Biochemist: Which surface of thioredoxin does this minibinder cover?

The target sequence is: MAITESSDSSFEADVLNSDLPVLVDFWAEWCGPCKMIGPILEELDNEISDKIKIVKVDVDNNNQTAMKFAIRSIPTLIIVKDGAVISQHIGAASKAQLEEFINQNI

The 75-residue starting binder is: SAEARRAVLRLLDEFSAALRAGDREAAAHYFFRLKIRFNAYYNAMQDEGFARRLKRSLHRRGLAHLLPHFLIKGQ

Folding the sequences together gives this model.
């Protein structure tokens, strides 16, 4: 039911090898704006999980993944399709902004 | 907040310690976290005094060449 929390060890399977496009949310526990995005992502996951997969990556505990994608600030969201990053959103986002970000890239 | 500033300074200490130990993996780990934590704090607060404190700390440690990794205005 909950959104997948991906890790340095599982990221390839969770994201790179996914049959669907994947929205990846880079976050940390201390990041207020990141925690505001979480509930919105849960709503979207319930609405459109057949079109896009949503995963979260905690950058404090999985910094190899965050480093690989050159994450410099959080929140940052990326969309990965067929193993490649096709789009990026930096900073906080409303539900409408996230919907638009997703729809433009699926 | 004071907690965010303390976290940044702790990460700088851990990064420096990893460098002195020659532990490349730990150094990369703590530097990445230091960068993310500072940039988030600075982006939110525009705390120029703390940015100067970070710059001074990097200089004292011989790490001034790393300043471009920090998103400080006017450098």
């Amino acid at each position: 039911m909950a959104i997948t929390e991906s890790s340095d060890s599982s990221f390839e399977a969770d994201v790179l090898n996914s049959d669907l496009p994947v929205l990846v949310d880079f976050w940390a526990e201390w990041c207020g704006p990141c925690k505001m995005i979480g509930p919105i992502l849960e709503e979207l996951d319930n609405e459109i999980s057949d079109k896009i997969k949503i995963v979260k990556v905690d950058v404090d505990n999985n910094n190899q993944t965050a480093m690989k994608f050159a994450i410099r600030s959080i929140p940052t969201l990326i969309i990965v399709k067929d193993g490649a990053v096709i789009s990026q959103h930096i900073g906080a986002a409303s539900k409408a902004q996230l919907e638009e970000f997703i729809n433009q890239n699926i | 907040s004071a907690e965010a500033r303390r976290a940044v300074l702790r990460l700088l200490d851990e990064f420096s310690a990893a460098l002195r130990a020659g532990d490349r993996e730990a150094a990369a780990h703590y530097f990445f976290r230091l960068k993310i934590r500072f940039n988030a704090y600075y982006n939110a607060m525009q705390d120029e005094g703390f940015a100067r404190r970070l710059k001074r700390s990097l200089h004292r440690r011989g790490l001034a060449h790393l300043l471009p990794h920090f998103l400080i205005k006017g450098q």

Structural biologist: It covers the target's loop residues Trp30, Asp60 and Ile71 through Ile74, along with helical Asn63, Ala66 and Met67, mostly using its own second helix. These structures are computed, so every effect on binding is a prediction, not a measurement.

Biochemist: What does His29→Ile do in that second helix?

Structural biologist: The binder's His29 rests against target Asn63 and hydrogen-bonds to it. Replacing it gives a large predicted gain, making this the best design so far. Ile29 only grazes target Asn63 and Gln64, but binder Arg33 trades its salt bridge with target Asp60 for hydrogen bonds to that residue's backbone and to Asn63. Binder Lys35 also meets target Arg72. The benefit may come from letting neighbors resettle.

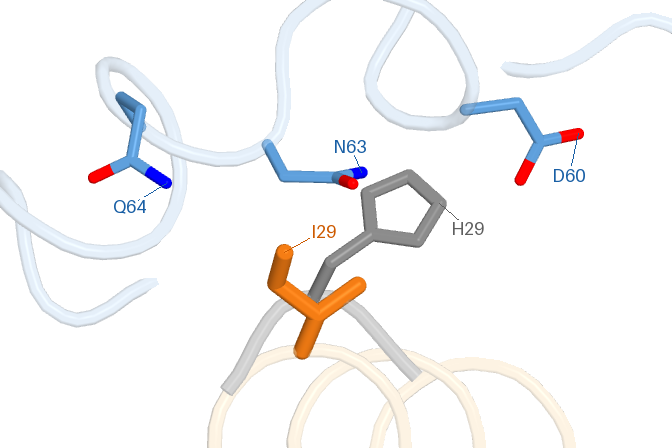
His29→Ile near target Asp60, Asn63 and Gln64, with the old side chain gray, the new one orange and target residues blue. Each close-up shows one of several predicted models, with close polar atoms joined by dashes; the text follows the consensus of the predictions, so the two can differ.

Biochemist: With Ile29 kept, what about Phe32→His and Asn39→Asp?

Structural biologist: Phe32 lies against target Val59, Ala66, Met67 and Ile71, while Asn39 touches target Ser73 and hydrogen-bonds to the Arg72 backbone. This variant is a poorer predicted binder. His32 bonds to the target's Ile71 backbone but leaves Val59, and Asp39 loses the bond to Arg72. A polar ring may suit that greasy patch less well, though either mutation could be responsible.

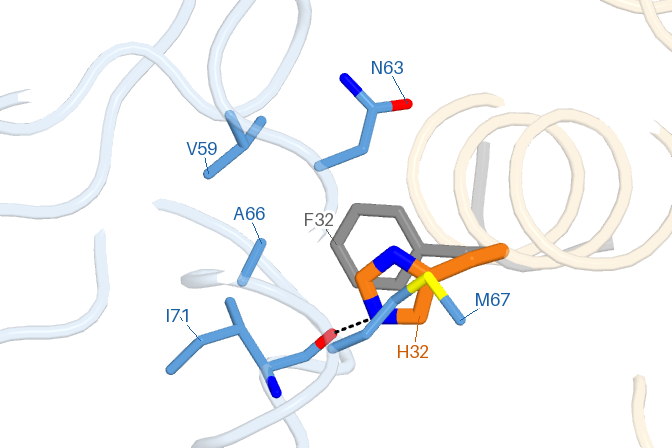
Phe32→His beside target Val59, Ala66, Met67 and Ile71.

Biochemist: How does Arg37→Asn fare alone?

Structural biologist: Arg37, also in the second helix, leans on target Trp30. The mutation is predicted to weaken binding greatly. The binder cannot be placed reliably, so there are no new contacts to interpret. Asparagine may lack the reach or charge needed beside that ring.

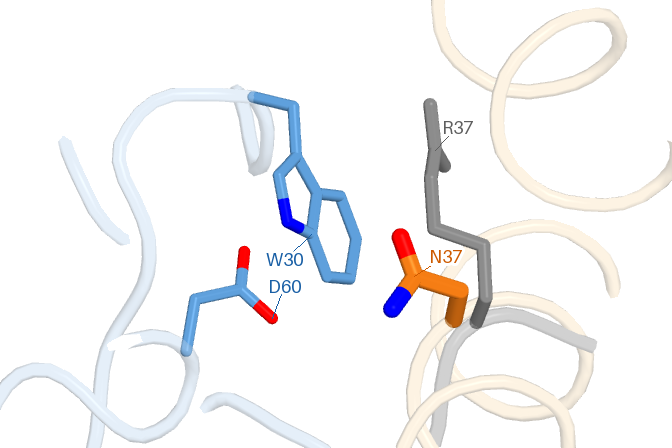
Arg37→Asn with target Trp30 and Asp60.

Biochemist: And Asn39→Asp paired with Leu71→Thr?

Structural biologist: Both original residues engage target Arg72: Asn39 through its backbone, and Leu71 by packing from a binder loop. Predicted binding is essentially unchanged, and neither mutation is kept. Asp39 merely brushes target Arg72 and Ser73, Thr71 has no lasting contact, and binder Arg33 regains its salt bridge. That tolerance hints that His32 caused the earlier pair's loss.

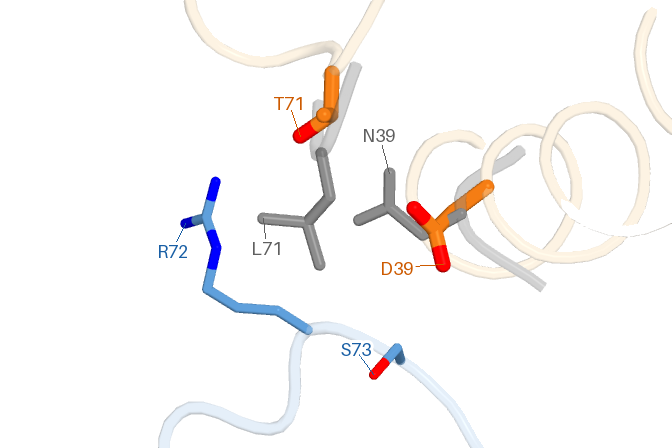
Asn39→Asp and Leu71→Thr near target Arg72 and Ser73.

Biochemist: What happens with Arg37→Ser?

Structural biologist: This again replaces the arginine lying on target Trp30, and the predicted loss is large. Serine still touches the ring, so contact alone seems insufficient. Arginine's long chain and flat, positively charged tip can interact favorably with an aromatic face, which serine probably cannot match.

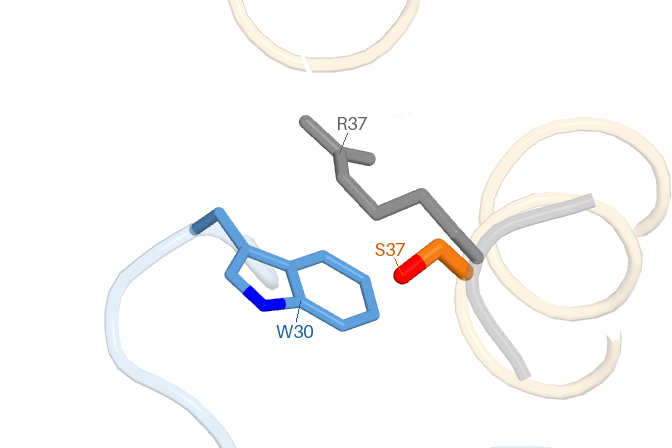
Arg37→Ser beside target Trp30.

Biochemist: What about Ala28→Thr with Phe32→Tyr?

Structural biologist: Ala28 skims target Met67, and Phe32 occupies the adjoining hydrophobic patch. The pair is predicted to destabilize the complex. Thr28 remains peripheral, while Tyr32, like histidine, bonds to the target's Ile71 backbone and loses Val59. The hydrogen bond may not repay the lost packing, although tyrosine's effect is not isolated.

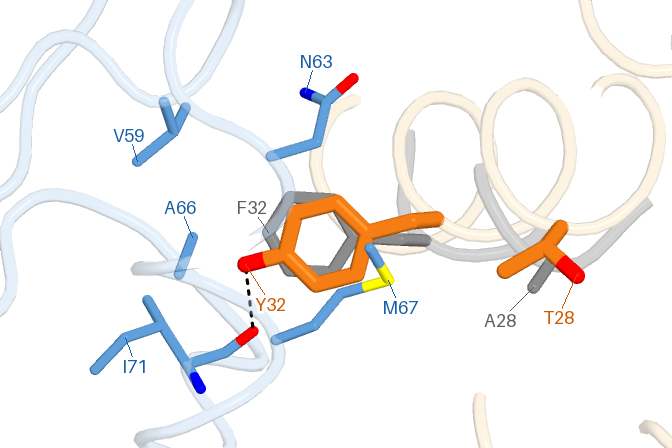
Phe32→Tyr and Ala28→Thr near target Val59, Ala66, Met67 and Ile71.

Biochemist: How do Arg33→Lys and Lys35→Phe compare?

Structural biologist: Arg33 hydrogen-bonds to target Asn63 and the Asp60 backbone, and Lys35 lies against target Arg72. The variant is a better predicted binder and becomes the best design so far. Lys33 only just reaches those partners, Phe35 keeps the Arg72 contact, and binder Phe32 slips off target Ile71. An aromatic ring plausibly suits arginine better than another positive charge does, but the two mutations cannot be separated.

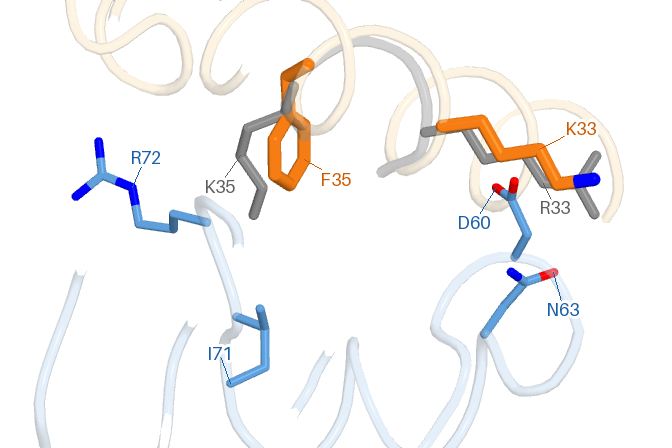
Arg33→Lys and Lys35→Phe with target Asp60, Asn63, Ile71 and Arg72.

Biochemist: From there, what do Ile29→His, Phe32→Ser and Asn39→Leu do?

Structural biologist: Ile29 grazes target Asn63 and Gln64, Phe32 covers Val59, Ala66 and Met67, and Asn39 bonds to the Arg72 backbone. Changing all three brings a large predicted loss, with no dependable binding arrangement. Restoring histidine, shrinking a hydrophobic side chain and removing a hydrogen-bonding amide could each contribute.

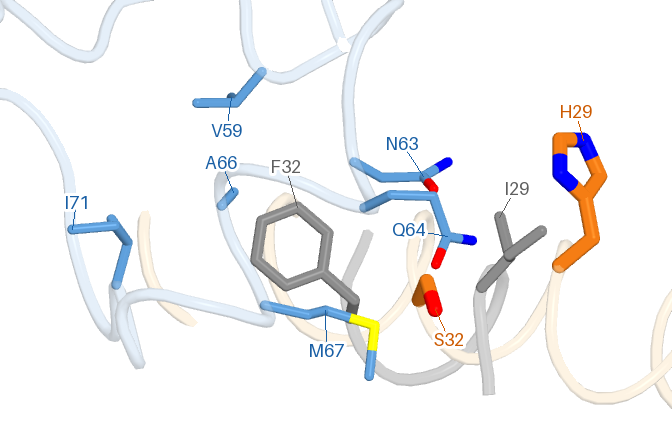
Phe32→Ser and Ile29→His near target Val59, Asn63, Gln64, Ala66 and Met67.

Biochemist: And Ile29→Met, Phe35→Tyr and Leu71→Thr?

Structural biologist: Ile29 sits lightly by target Asn63, while binder Phe35 and Leu71 both press on target Arg72. The combination is predicted to weaken binding. Met29 now packs against Asn63 and Tyr35 stays on Arg72, but Thr71 hardly reaches it. Since Thr71 appears in an earlier neutral variant, the contacts offer no clear explanation.

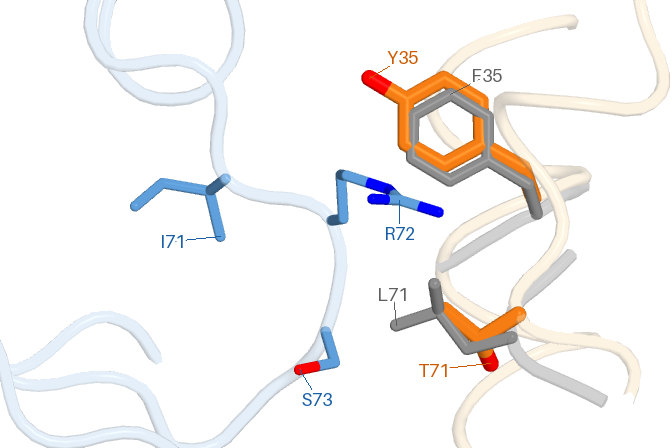
Phe35→Tyr and Leu71→Thr beside target Ile71, Arg72 and Ser73.

Biochemist: What does Ala40→Thr do by itself?

Structural biologist: Ala40, farther along the second helix, touches target Trp30. Threonine gives a predicted loss, despite keeping that contact and adding packing and a backbone hydrogen bond with target Ile74. Binder Tyr41 and Met45 gain contacts too. However, binder Phe32 leaves target Val59, and binder Pro68 and Leu71 release target Arg72. The extra bulk may shift the binder at those contacts' expense.

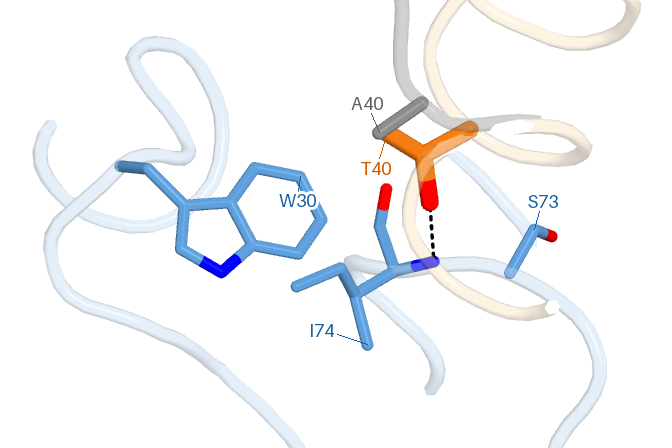
Ala40→Thr with target Trp30, Ser73 and Ile74.

Biochemist: What if Ala40→Thr comes with Leu9→Glu and Leu71→Asn?

Structural biologist: Ala40 meets target Trp30 and Leu71 meets target Arg72, while Leu9, in the first helix, has no regular target partner. This is a poorer predicted binder than the best design so far. Thr40 again bonds to target Ile74, but Asn71 only skims Arg72, and binder Ile36 loses Trp30. Glu9 stays off the interface, though its charge might disturb the binder's own packing.

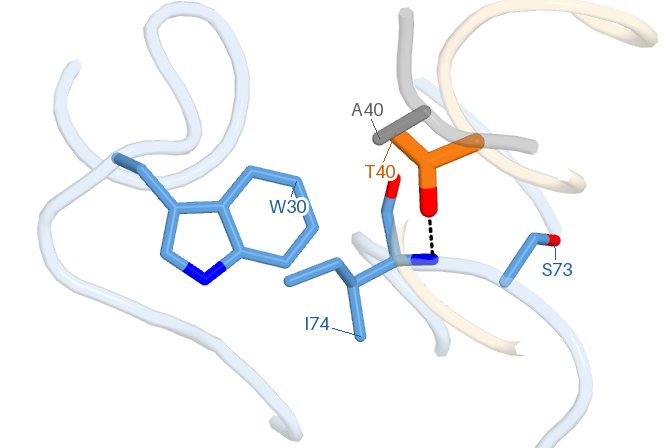
Ala40→Thr in this variant, beside target Trp30, Ser73 and Ile74.

Biochemist: How about Phe35→Ile, Ile36→Gly and Leu71→Phe?

Structural biologist: Phe35 and Leu71 contact target Arg72, and Ile36 nestles between target Trp30 and the Ile71 to Ile74 loop. The variant is predicted to destabilize the complex severely, and its placement is uncertain. Glycine is a plausible culprit, since it removes a central side chain and favors helices poorly, but two other mutations accompany it.

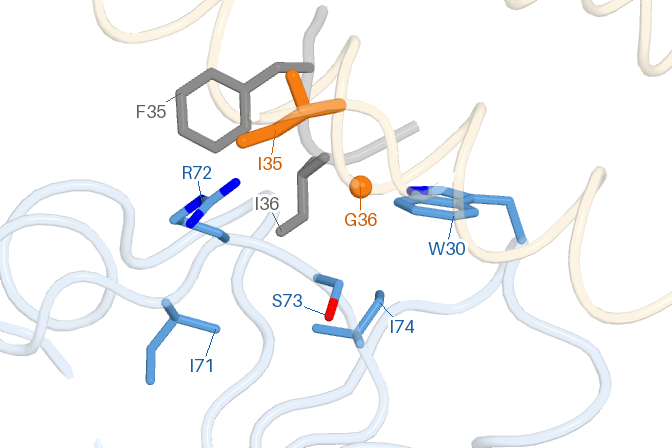
Ile36→Gly and Phe35→Ile near target Trp30 and Ile71 through Ile74.

Biochemist: What comes of Phe32→Leu, Ala40→Thr and Leu71→Asn?

Structural biologist: Beforehand, Phe32 covers target Val59, Ala66 and Met67, Ala40 touches Trp30, and Leu71 touches Arg72. The result is a predicted gain, and all three enter the best design so far. Leu32 fits against target Asn63, Ala66 and Met67, Thr40 bonds to the Ile74 backbone, and Asn71 bonds to Arg72. Binder Lys33, Asn43 and His69 add hydrogen bonds to target Asp60, Ser73 and Arg72, respectively. Perhaps the smaller leucine lets the helix accommodate Thr40. Still, the earlier variant with Thr40 and Asn71 also carries Glu9, so leucine cannot take sole credit.

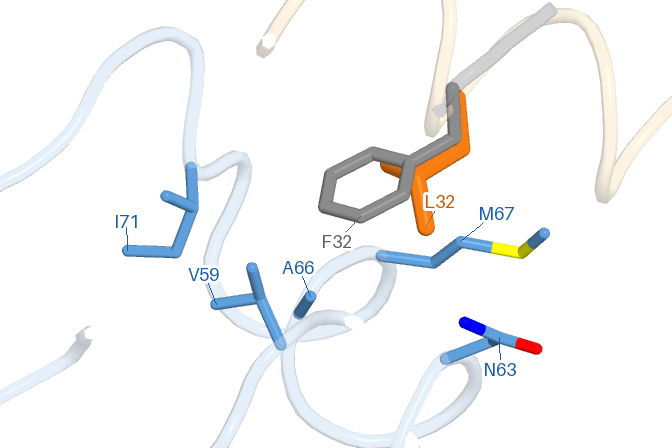
Phe32→Leu among target Val59, Asn63, Ala66, Met67 and Ile71.

Biochemist: On that background, what about Lys33→Asn and Arg37→Asp?

Structural biologist: Lys33 bonds to the target's Asp60 backbone, and Arg37 rests on its Trp30. This is a much poorer predicted binder, without a trustworthy bound structure. Removing two positive charges and adding a negative one near target Asp60 may cause repulsion, besides sacrificing arginine's contact with the ring.

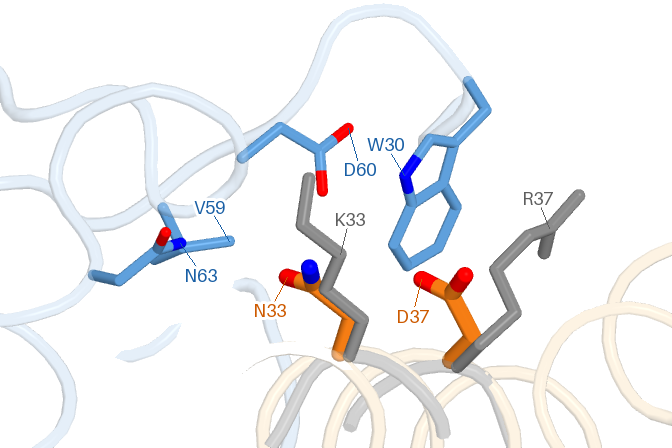
Lys33→Asn and Arg37→Asp, laid onto the earlier design's pose, with target Trp30, Val59, Asp60 and Asn63.

Biochemist: And Arg37→Trp?

Structural biologist: Exchanging the arginine on target Trp30 for another tryptophan gives a large predicted loss. The rings do touch, but binder Ile36 loses target Ile71 and Arg72, and binder Asn43 loses Ser73. The binder's Ala7 now reaches Trp30, and its Glu3 approaches target Glu29 and Lys35. That suggests the bulky ring pushes the binder into a different orientation.

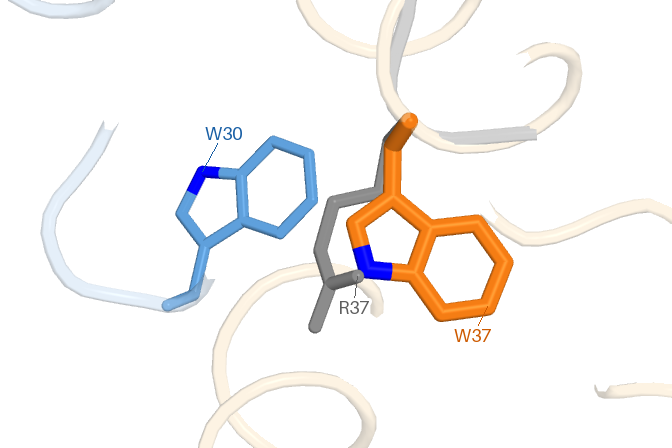
Arg37→Trp beside target Trp30.

Biochemist: What do Ala28→Met, Ile29→Leu and Phe70→Met do?

Structural biologist: Ile29 by now packs against target Asn63, while Ala28 and the binder loop's Phe70 brush target Met67 and Arg72, respectively. These mutations are predicted to weaken binding sharply. Met28 and Leu29 keep similar contacts, but Met70 disengages, and target Arg72 loses packing from binder Ile36 and hydrogen bonds from the Pro68 and His69 backbones. A looser hold on Arg72 may explain the result, though no single mutation can be blamed.

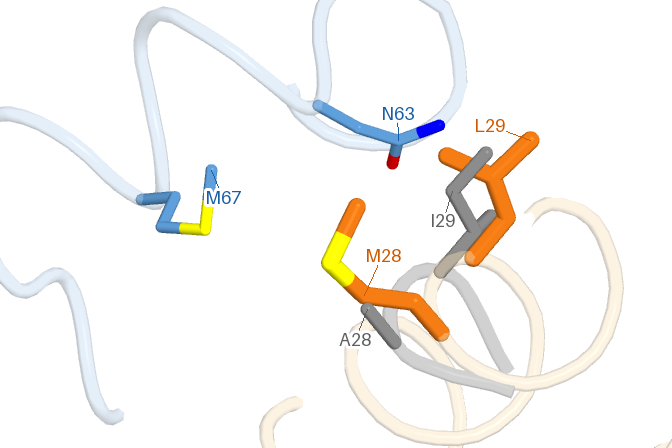
Ile29→Leu and Ala28→Met near target Asn63 and Met67.

Biochemist: Which design comes out best overall?

Structural biologist: The one combining His29→Ile, Phe32→Leu, Arg33→Lys, Lys35→Phe, Ala40→Thr and Leu71→Asn. It is a far better predicted binder than the start, with a confidently modeled interface.

Its sequence is: SAEARRAVLRLLDEFSAALRAGDREAAAIYFLKLFIRFNTYYNAMQDEGFARRLKRSLHRRGLAHLLPHFNIKGQ

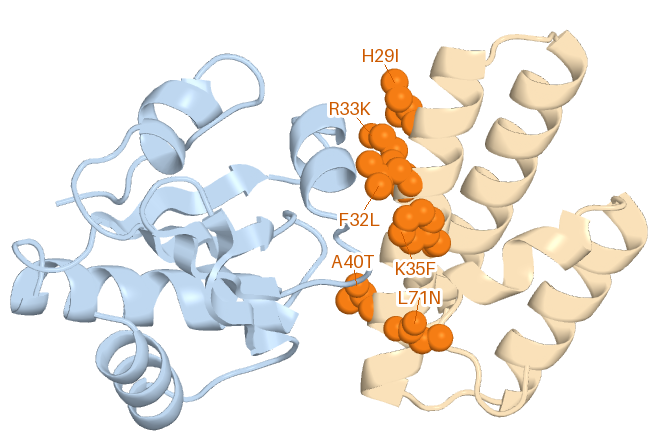
The whole final complex, with the target pale blue, the binder pale orange and side chains that differ from the start as orange spheres.

Biochemist: So what does this target want from a binder?

Structural biologist: The predictions favor a helix that sets hydrophobic Ile36 between target Trp30 and the Ile71 to Ile74 loop, with Arg37 against Trp30. They favor isoleucine over histidine at binder position 29, and a nonpolar residue at 32 facing target Ala66 and Met67. Lys33 supplies a hydrogen bond to the target's Asp60 backbone.

Target Arg72 is surrounded by the binder's aromatic Phe35, the amides of Asn39 and Asn71, and the Pro68 and His69 backbones, although positions 39 and 71 tolerate some change. Thr40 reaches the target's Ile74 backbone, but features in a predicted gain only alongside both Leu32 and Asn71.

The predictions argue most clearly against replacing Arg37. From combined mutations, they also disfavor glycine at 36 and polar groups at 32. An added hydrogen bond seems worthwhile only when the rest of the interface stays seated.